Mutating an antibody Fv against a phosphopantetheine attachment site

The target was a phosphopantetheine attachment site from Actinomycetes, possibly one domain of a larger protein: MTGMDVRTGDPGLREQVESLVVLATGRAVSVDDLRGCGGSLDVAGVNSIAYINLIEALDRQFHVVVDPERDAEALSQVDGIVGLIRSAGVVDGQDRT

The starting binder was an antibody Fv: VH: QVQLQESGPGLVKPSETLSLTCTVSGFSGIIPRMHWVRQAPGKGLEWLGVIYSDGSTSYNTPFTSRLTISVDTSKNQFSLKLSSVTAADTAVYYCARANFSAFDHWGQGTLVTVSS VL: EIVLTQSPDFQSVTPKEKVTITCRASQSVRDNLHWYQQKPDQSPKLLIKHATTLESGIPSRFSGSGSGTDFTLTINSLEAEDAATYYCQQRFRSLTTFGQGTKLEIK

Backbone model:
Amino acid sequence: MTGMDVRTGDPGLREQVESLVVLATGRAVSVDDLRGCGGSLDVAGVNSIAYINLIEALDRQFHVVVDPERDAEALSQVDGIVGLIRSAGVVDGQDRT
Amino acid sequence: QVQLQESGPGLVKPSETLSLTCTVSGFSGIIPRMHWVRQAPGKGLEWLGVIYSDGSTSYNTPFTSRLTISVDTSKNQFSLKLSSVTAADTAVYYCARANFSAFDHWGQGTLVTVSS
Amino acid sequence: EIVLTQSPDFQSVTPKEKVTITCRASQSVRDNLHWYQQKPDQSPKLLIKHATTLESGIPSRFSGSGSGTDFTLTINSLEAEDAATYYCQQRFRSLTTFGQGTKLEIK
Repeated sequence: MTGMDVRTGDPGLREQVESLVVLATGRAVSVDDLRGCGGSLDVAGVNSIAYINLIEALDRQFHVVVDPERDAEALSQVDGIVGLIRSAGVVDGQDRT
Repeated sequence: QVQLQESGPGLVKPSETLSLTCTVSGFSGIIPRMHWVRQAPGKGLEWLGVIYSDGSTSYNTPFTSRLTISVDTSKNQFSLKLSSVTAADTAVYYCARANFSAFDHWGQGTLVTVSS
Repeated sequence: EIVLTQSPDFQSVTPKEKVTITCRASQSVRDNLHWYQQKPDQSPKLLIKHATTLESGIPSRFSGSGSGTDFTLTINSLEAEDAATYYCQQRFRSLTTFGQGTKLEIK
């Protein structure tokens, strides 16, 4: 595993998304709760205020603008959110200076 | 209902700091993301940056070293400061609110002239 | 950075004509493409959001089409009051960009 950038690839991005979800809920939902619910934000109990916080965090950290009317299905799943970030051309939240 | 109004000095000397305020009225609760956009005379629209609900910012690349956007939530006021101005910074400055990706509310704009 | 290129830069138009303005993005913005009208000495006004959705209060002679990289604003029967500069804008990412503008003047 030396020298491979696996952490900045798939595992790093998914974990970053999980952390943003947890913070968006004010830590009312844990990473373990998310994983125990198969990555479903609704099943884990993420409410509408937390979704607003999450949308802003995705914009701020990944420069991805999420529209809940158009992206609702993807936004409800951790892997869906990872997919939105990747389709916008963002690599591990990195932005060129 | 939501109204945006820019204010500040119309004339700023070169090398000084341009300072503007956007006052928001007709809105209650947490004010979501607020943007600044400018337009040089006879030119197109140029996005400057955004401030998020938590007070963090994102700036357009050319402005990252000179631009500060801030908010005073007790006054529903957003501020723009642009340091080290030159004649190239002469423009009409707008604050604008986005409904996610589209700017559906604009202030009336305020002209700032950078001149000796 | 996503560059938006409008065509034409300028068009002299006659009332009641159908007018078409295009906007091309350097990479896909899906349907996060919006159109604005700006009259002299006025703020921009949102006409169309998400490529095709007419904003409330905008006359039905305005319409939008396209997705991905190629977008069109159409004015089906131009009115004299439609003389203005038109901008496309994307905000798929937080680094928002605008097209350079298309100025319509009455002949």

All structures were computer models, and every effect on binding was predicted from them rather than measured. Binder residues carry H: or L: for the heavy or light chain, target residues have no prefix, and numbering is sequential along each chain.

The site ran from a helix bearing E56, D59 and R60, through a loop from H63 to D67, into a helical stretch from P68 to D71, with L84 and A88 nearby. H:R33, H:D54, L:R91 and L:D31 formed salt bridges with E56, R60, D59 and R70, respectively, while CDR-L3 paired with the loop backbone. Each mutant was made from, and compared with, the current lead, initially the starting design.

The first mutation was L:F92L in CDR-L3, where phenylalanine rested against A88 and shared a backbone hydrogen bond with V65. It was predicted to boost binding, and the mutant became the current lead. Leucine kept both contacts, while H:F100 reached I52, H:S101 hydrogen-bonded to D67 and L:K49 formed a salt bridge with E69. The benefit may have come from this resettling of the wider interface.

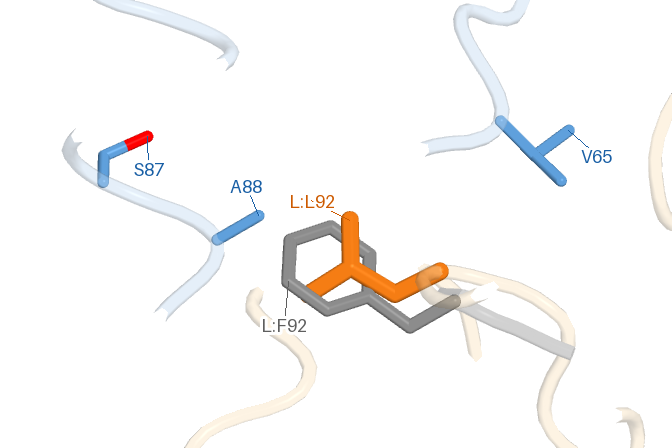
L:F92L is shown with V65, S87 and A88, with the old side chain gray, the new one orange and target residues blue. These views use one predicted model apiece and draw its polar contacts as dashes; a bond that most other predictions lack is treated as absent in the text.

In CDR-H3, H:F100N replaced a ring that lay against I52, I55, D67 and P68. This was predicted to be severely damaging. The mutant could not be placed reliably on the target, probably because a small polar amide could not cover that largely nonpolar patch.

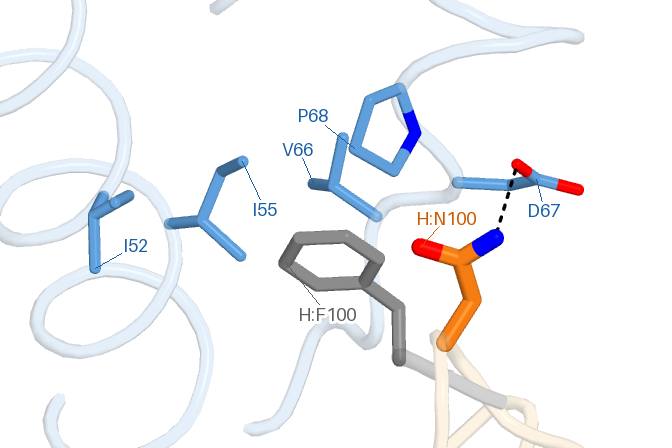
H:F100N is shown with I52, I55, D67 and P68.

Next door, H:N99R changed an asparagine that hydrogen-bonded to E69. The mutant was predicted to bind far more weakly. Modelling gave no dependable complex to explain why. Although arginine would complement the charge of E69, it may have been too long for the space.

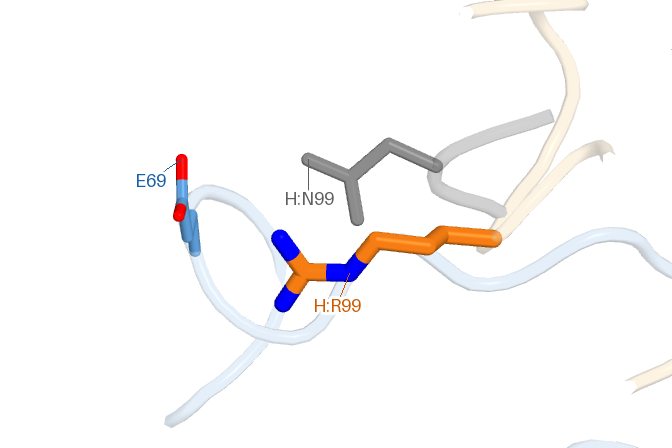
H:N99R is shown beside E69.

H:S53N altered a CDR-H2 serine that held E56 through backbone and side-chain hydrogen bonds. The mutation was predicted to diminish binding. Asparagine kept both bonds and added packing against E56, but L:H50 lost contact with E69. The larger side chain perhaps shifted the fit, though the local contacts did not explain the result.

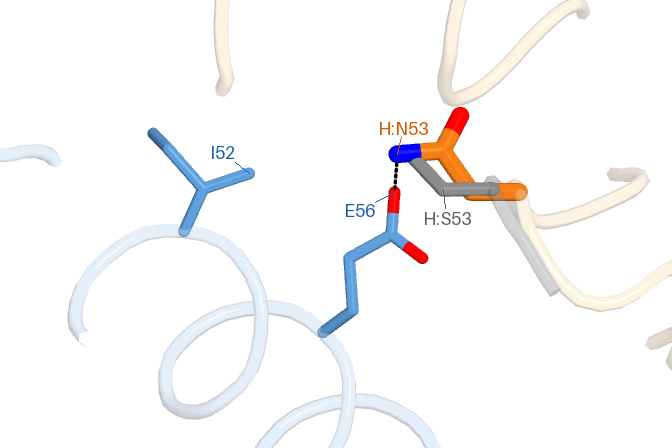
H:S53N is shown with I52 and E56.

Back in CDR-H3, H:S101E replaced a serine hydrogen-bonded to D67. Binding was predicted to fall sharply. No trustworthy arrangement emerged, and a likely cause was repulsion between the new carboxylate and the acidic D67 and E69.

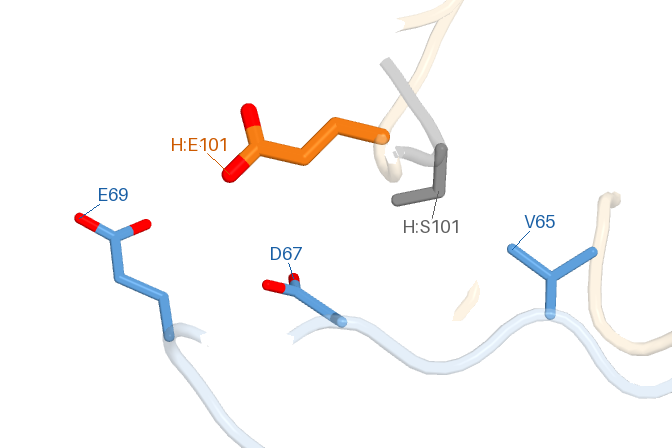
H:S101E is shown with V65, D67 and E69.

L:L92S exchanged the leucine that touched A88 and paired with the V65 backbone. The change was predicted to be highly damaging, and the binding geometry became uncertain. Serine has the same backbone groups, which suggested that this position also needed nonpolar bulk.

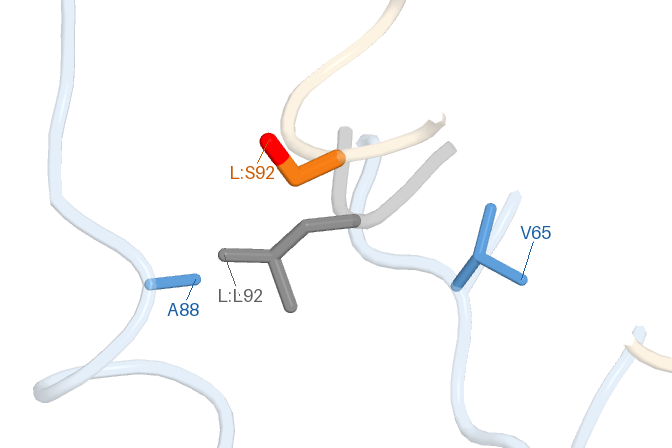
L:L92S, laid onto the earlier design's pose, is shown with V65 and A88.

The neighbouring mutation L:R91L replaced an arginine that formed a salt bridge with D59 and leaned on V65. This mutant was predicted to bind much more weakly. It yielded no reliable complex. Leucine could offer packing but no charge, so losing the pairing with D59 was a plausible cause.

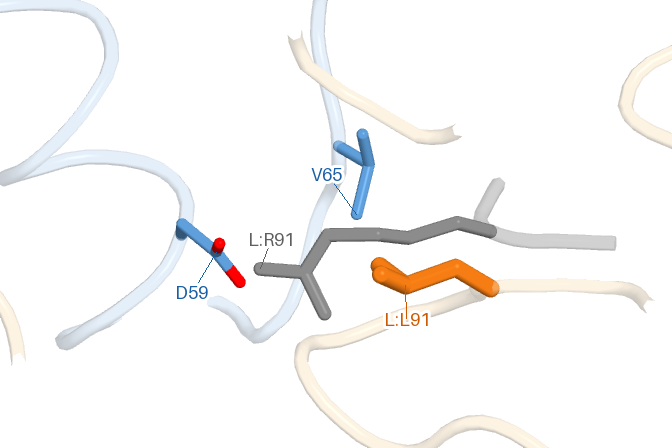
L:R91L is shown with D59 and V65.

L:R93K changed another CDR-L3 arginine, which hydrogen-bonded to the H63 backbone and contacted A88. It was predicted to be tolerated, with binding about unchanged, and was not carried forward. Lysine still touched A88 and bonded to that residue's backbone instead. One long, positive hydrogen-bond donor apparently could stand in for another.

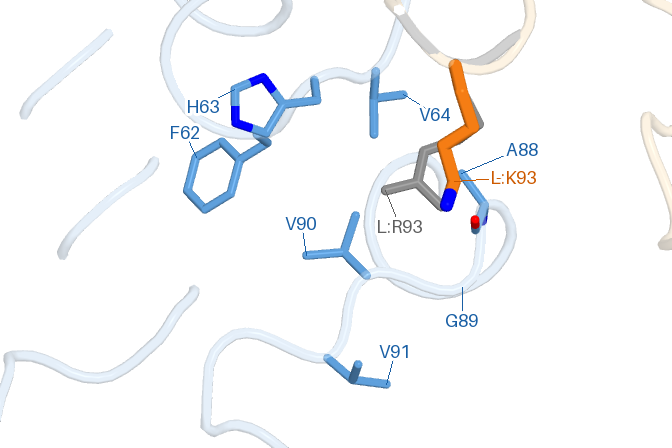
L:R93K is shown with F62, H63, V64 and A88.

In CDR-H1, H:R33H replaced an arginine that lay against E56 and formed a salt bridge with it. Weaker binding was predicted. Histidine kept the packing without the bridge, and the L:H50 contact with E69 and an L:S94 bond to the H63 backbone also disappeared. Being shorter and mostly neutral probably made histidine a poorer partner for glutamate.

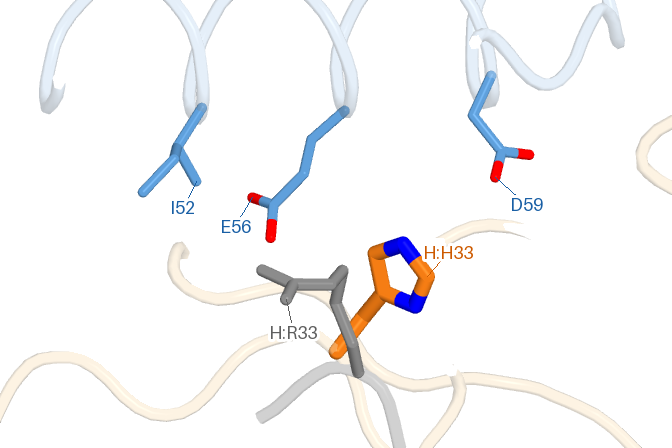
H:R33H is shown with I52, E56 and D59.

L:R93Y revisited the arginine that spanned the H63 backbone and A88. The mutation was predicted to be damaging. Tyrosine touched A88 but made no hydrogen bond, and contacts from H:F100 to I52, L:H50 to E69 and L:S94 to the H63 backbone were lost. A rigid ring seemed less able than arginine or lysine to reach the backbone carbonyls.

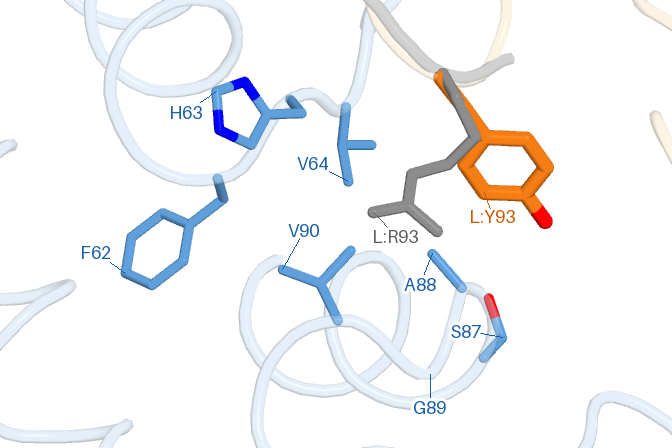
L:R93Y is shown with F62, H63, V64 and A88.

L:L92W put tryptophan in place of the leucine beside A88 and the V65 backbone. This was predicted to be advantageous, and the mutant became the current lead. Tryptophan retained both contacts and added V64. The extra nonpolar burial apparently outweighed the loss of polar links from H:S101 to D67, L:R30 to S87 and L:K49 to E69. Since leucine had outperformed phenylalanine, shape probably mattered as well as size.

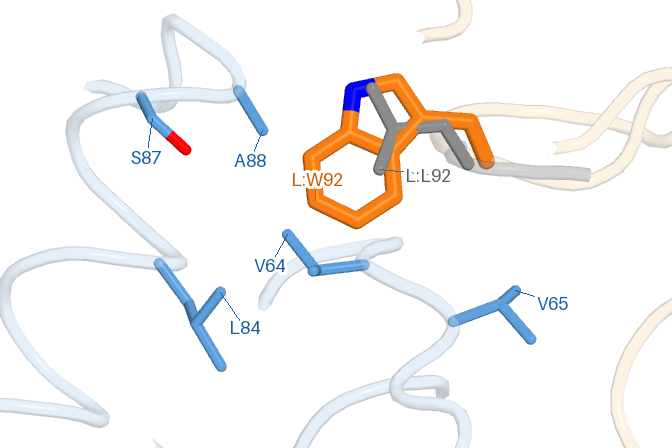
L:L92W is shown with V64, V65, L84 and A88.

In CDR-L1, L:N32Y replaced an asparagine that only grazed V65. The mutant was predicted to bind far more tightly and became the current lead, with L:W92 retained. Tyrosine lay against V66, D67, R70 and D71, hydrogen-bonding to D71 and the D67 backbone. Elsewhere, L:K49 regained E69, L:H50 packed against D67 and L:W92 reached L84. The ring likely filled unused space while supplying a polar group suited to its surroundings.

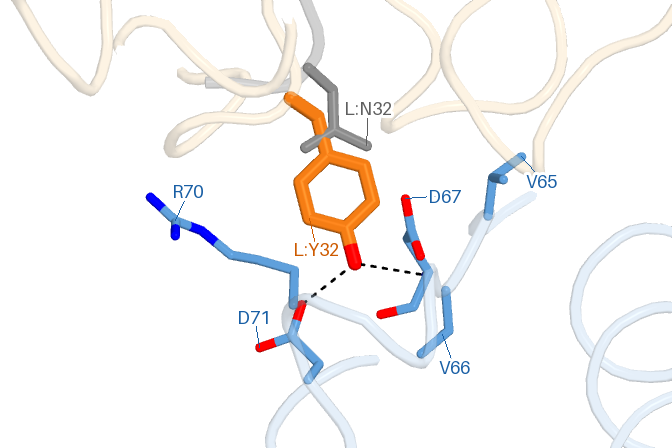
L:N32Y is shown with V65, V66, D67, R70 and D71.

L:Y32H then exchanged that tyrosine, with its contacts to V66, D67, R70 and D71, for a smaller ring. The swap was predicted to diminish binding. Histidine hydrogen-bonded to D71 and the V65 backbone but lacked the broad packing. Renewed contacts from H:S101 to D67 and L:H50 to E69 apparently did not compensate.

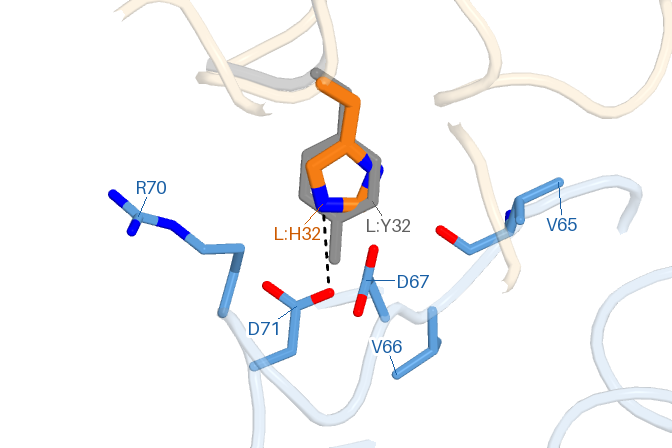
L:Y32H is shown with V65, V66, D67, R70 and D71.

H:F100Y added a hydroxyl to the CDR-H3 ring, which now sat against I55, D67 and P68. The predicted effect was neutral, and the current lead kept phenylalanine. Tyrosine made the same contacts, suggesting that the ring did the work and the hydroxyl added little.

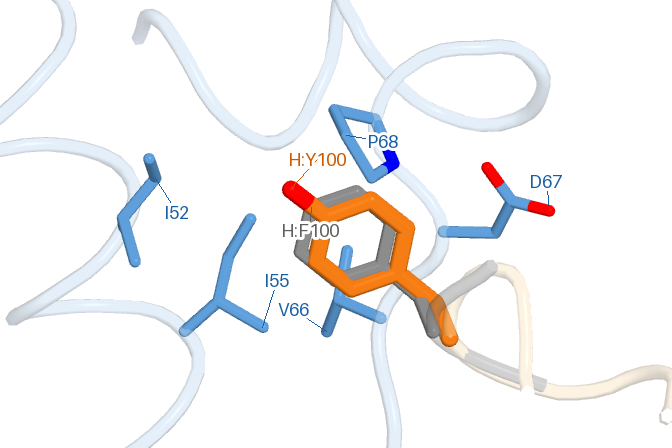
H:F100Y is shown with I52, I55, D67 and P68.

L:Y32L substituted leucine for the tyrosine that covered V66 and R70 and bonded to D67 and D71. A large loss of binding was predicted. Leucine merely brushed V65, and bonds from L:R93 and L:S94 to the F62 and D59 backbones vanished, although a close approach of like charges between H:D54 and E56 was relieved. Hydrophobicity alone seemed insufficient without tyrosine's reach and hydrogen bonding.

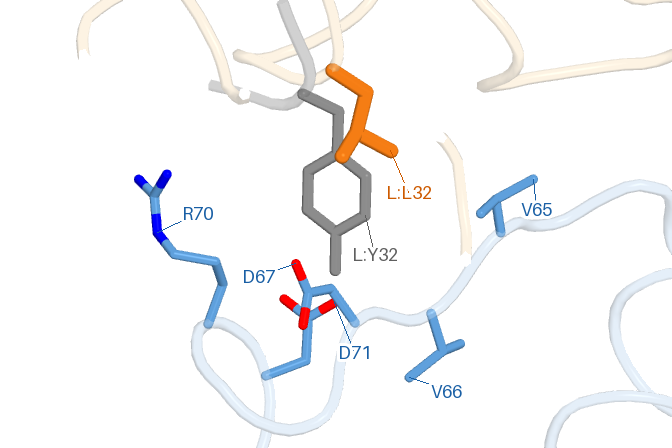
L:Y32L is shown with V65, V66, D67, R70 and D71.

In CDR-L2, L:H50D replaced a histidine that hydrogen-bonded to D67 and rested against D67 and R70. It was predicted to be strongly damaging. Aspartate formed a salt bridge with R70, and L:S94 gained a bond to H63. However, the histidine's contacts were gone, as were L:D31 packing against R70 and the hold of L:Y32 on V66 and the D67 backbone. A negative charge near D67 may have unsettled the whole cluster.

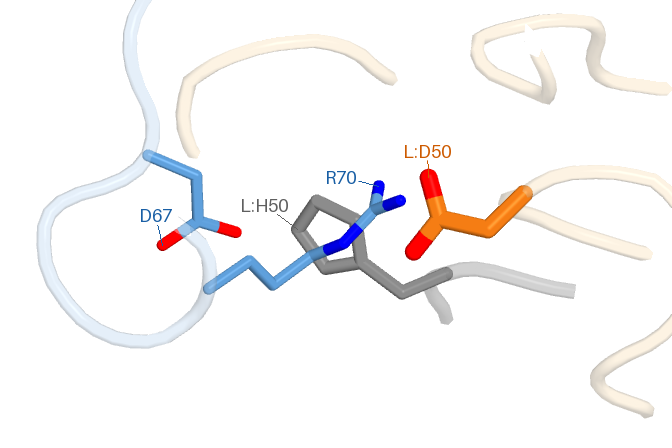
L:H50D is shown with D67 and R70.

The best design overall carried L:F92W and L:N32Y relative to the start. Its interface was modelled with confidence, and it was predicted to bind far more tightly than the starting Fv: VH: QVQLQESGPGLVKPSETLSLTCTVSGFSGIIPRMHWVRQAPGKGLEWLGVIYSDGSTSYNTPFTSRLTISVDTSKNQFSLKLSSVTAADTAVYYCARANFSAFDHWGQGTLVTVSS VL: EIVLTQSPDFQSVTPKEKVTITCRASQSVRDYLHWYQQKPDQSPKLLIKHATTLESGIPSRFSGSGSGTDFTLTINSLEAEDAATYYCQQRWRSLTTFGQGTKLEIK

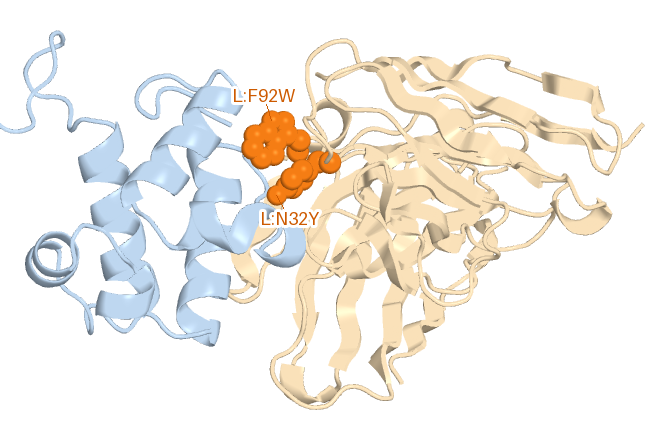
The final complex is shown with the target pale blue, the binder pale orange and side chains that differ from the start as orange spheres.

Against this target, the predictions favored three aromatic anchors: tyrosine at L:32 to pack and hydrogen-bond around D67 and D71, tryptophan at L:92 against V64, L84 and A88, and phenylalanine or tyrosine at H:100 over I55 and P68. They also favored arginines at H:33 and L:91 opposite E56 and D59, arginine or lysine at L:93 to reach backbone carbonyls, and histidine at L:50. They argued against small polar residues at the anchors, leucine at L:32, larger replacements for H:S53 and H:N99, and acidic side chains near D67 at H:101 or L:50, even where a new salt bridge could form.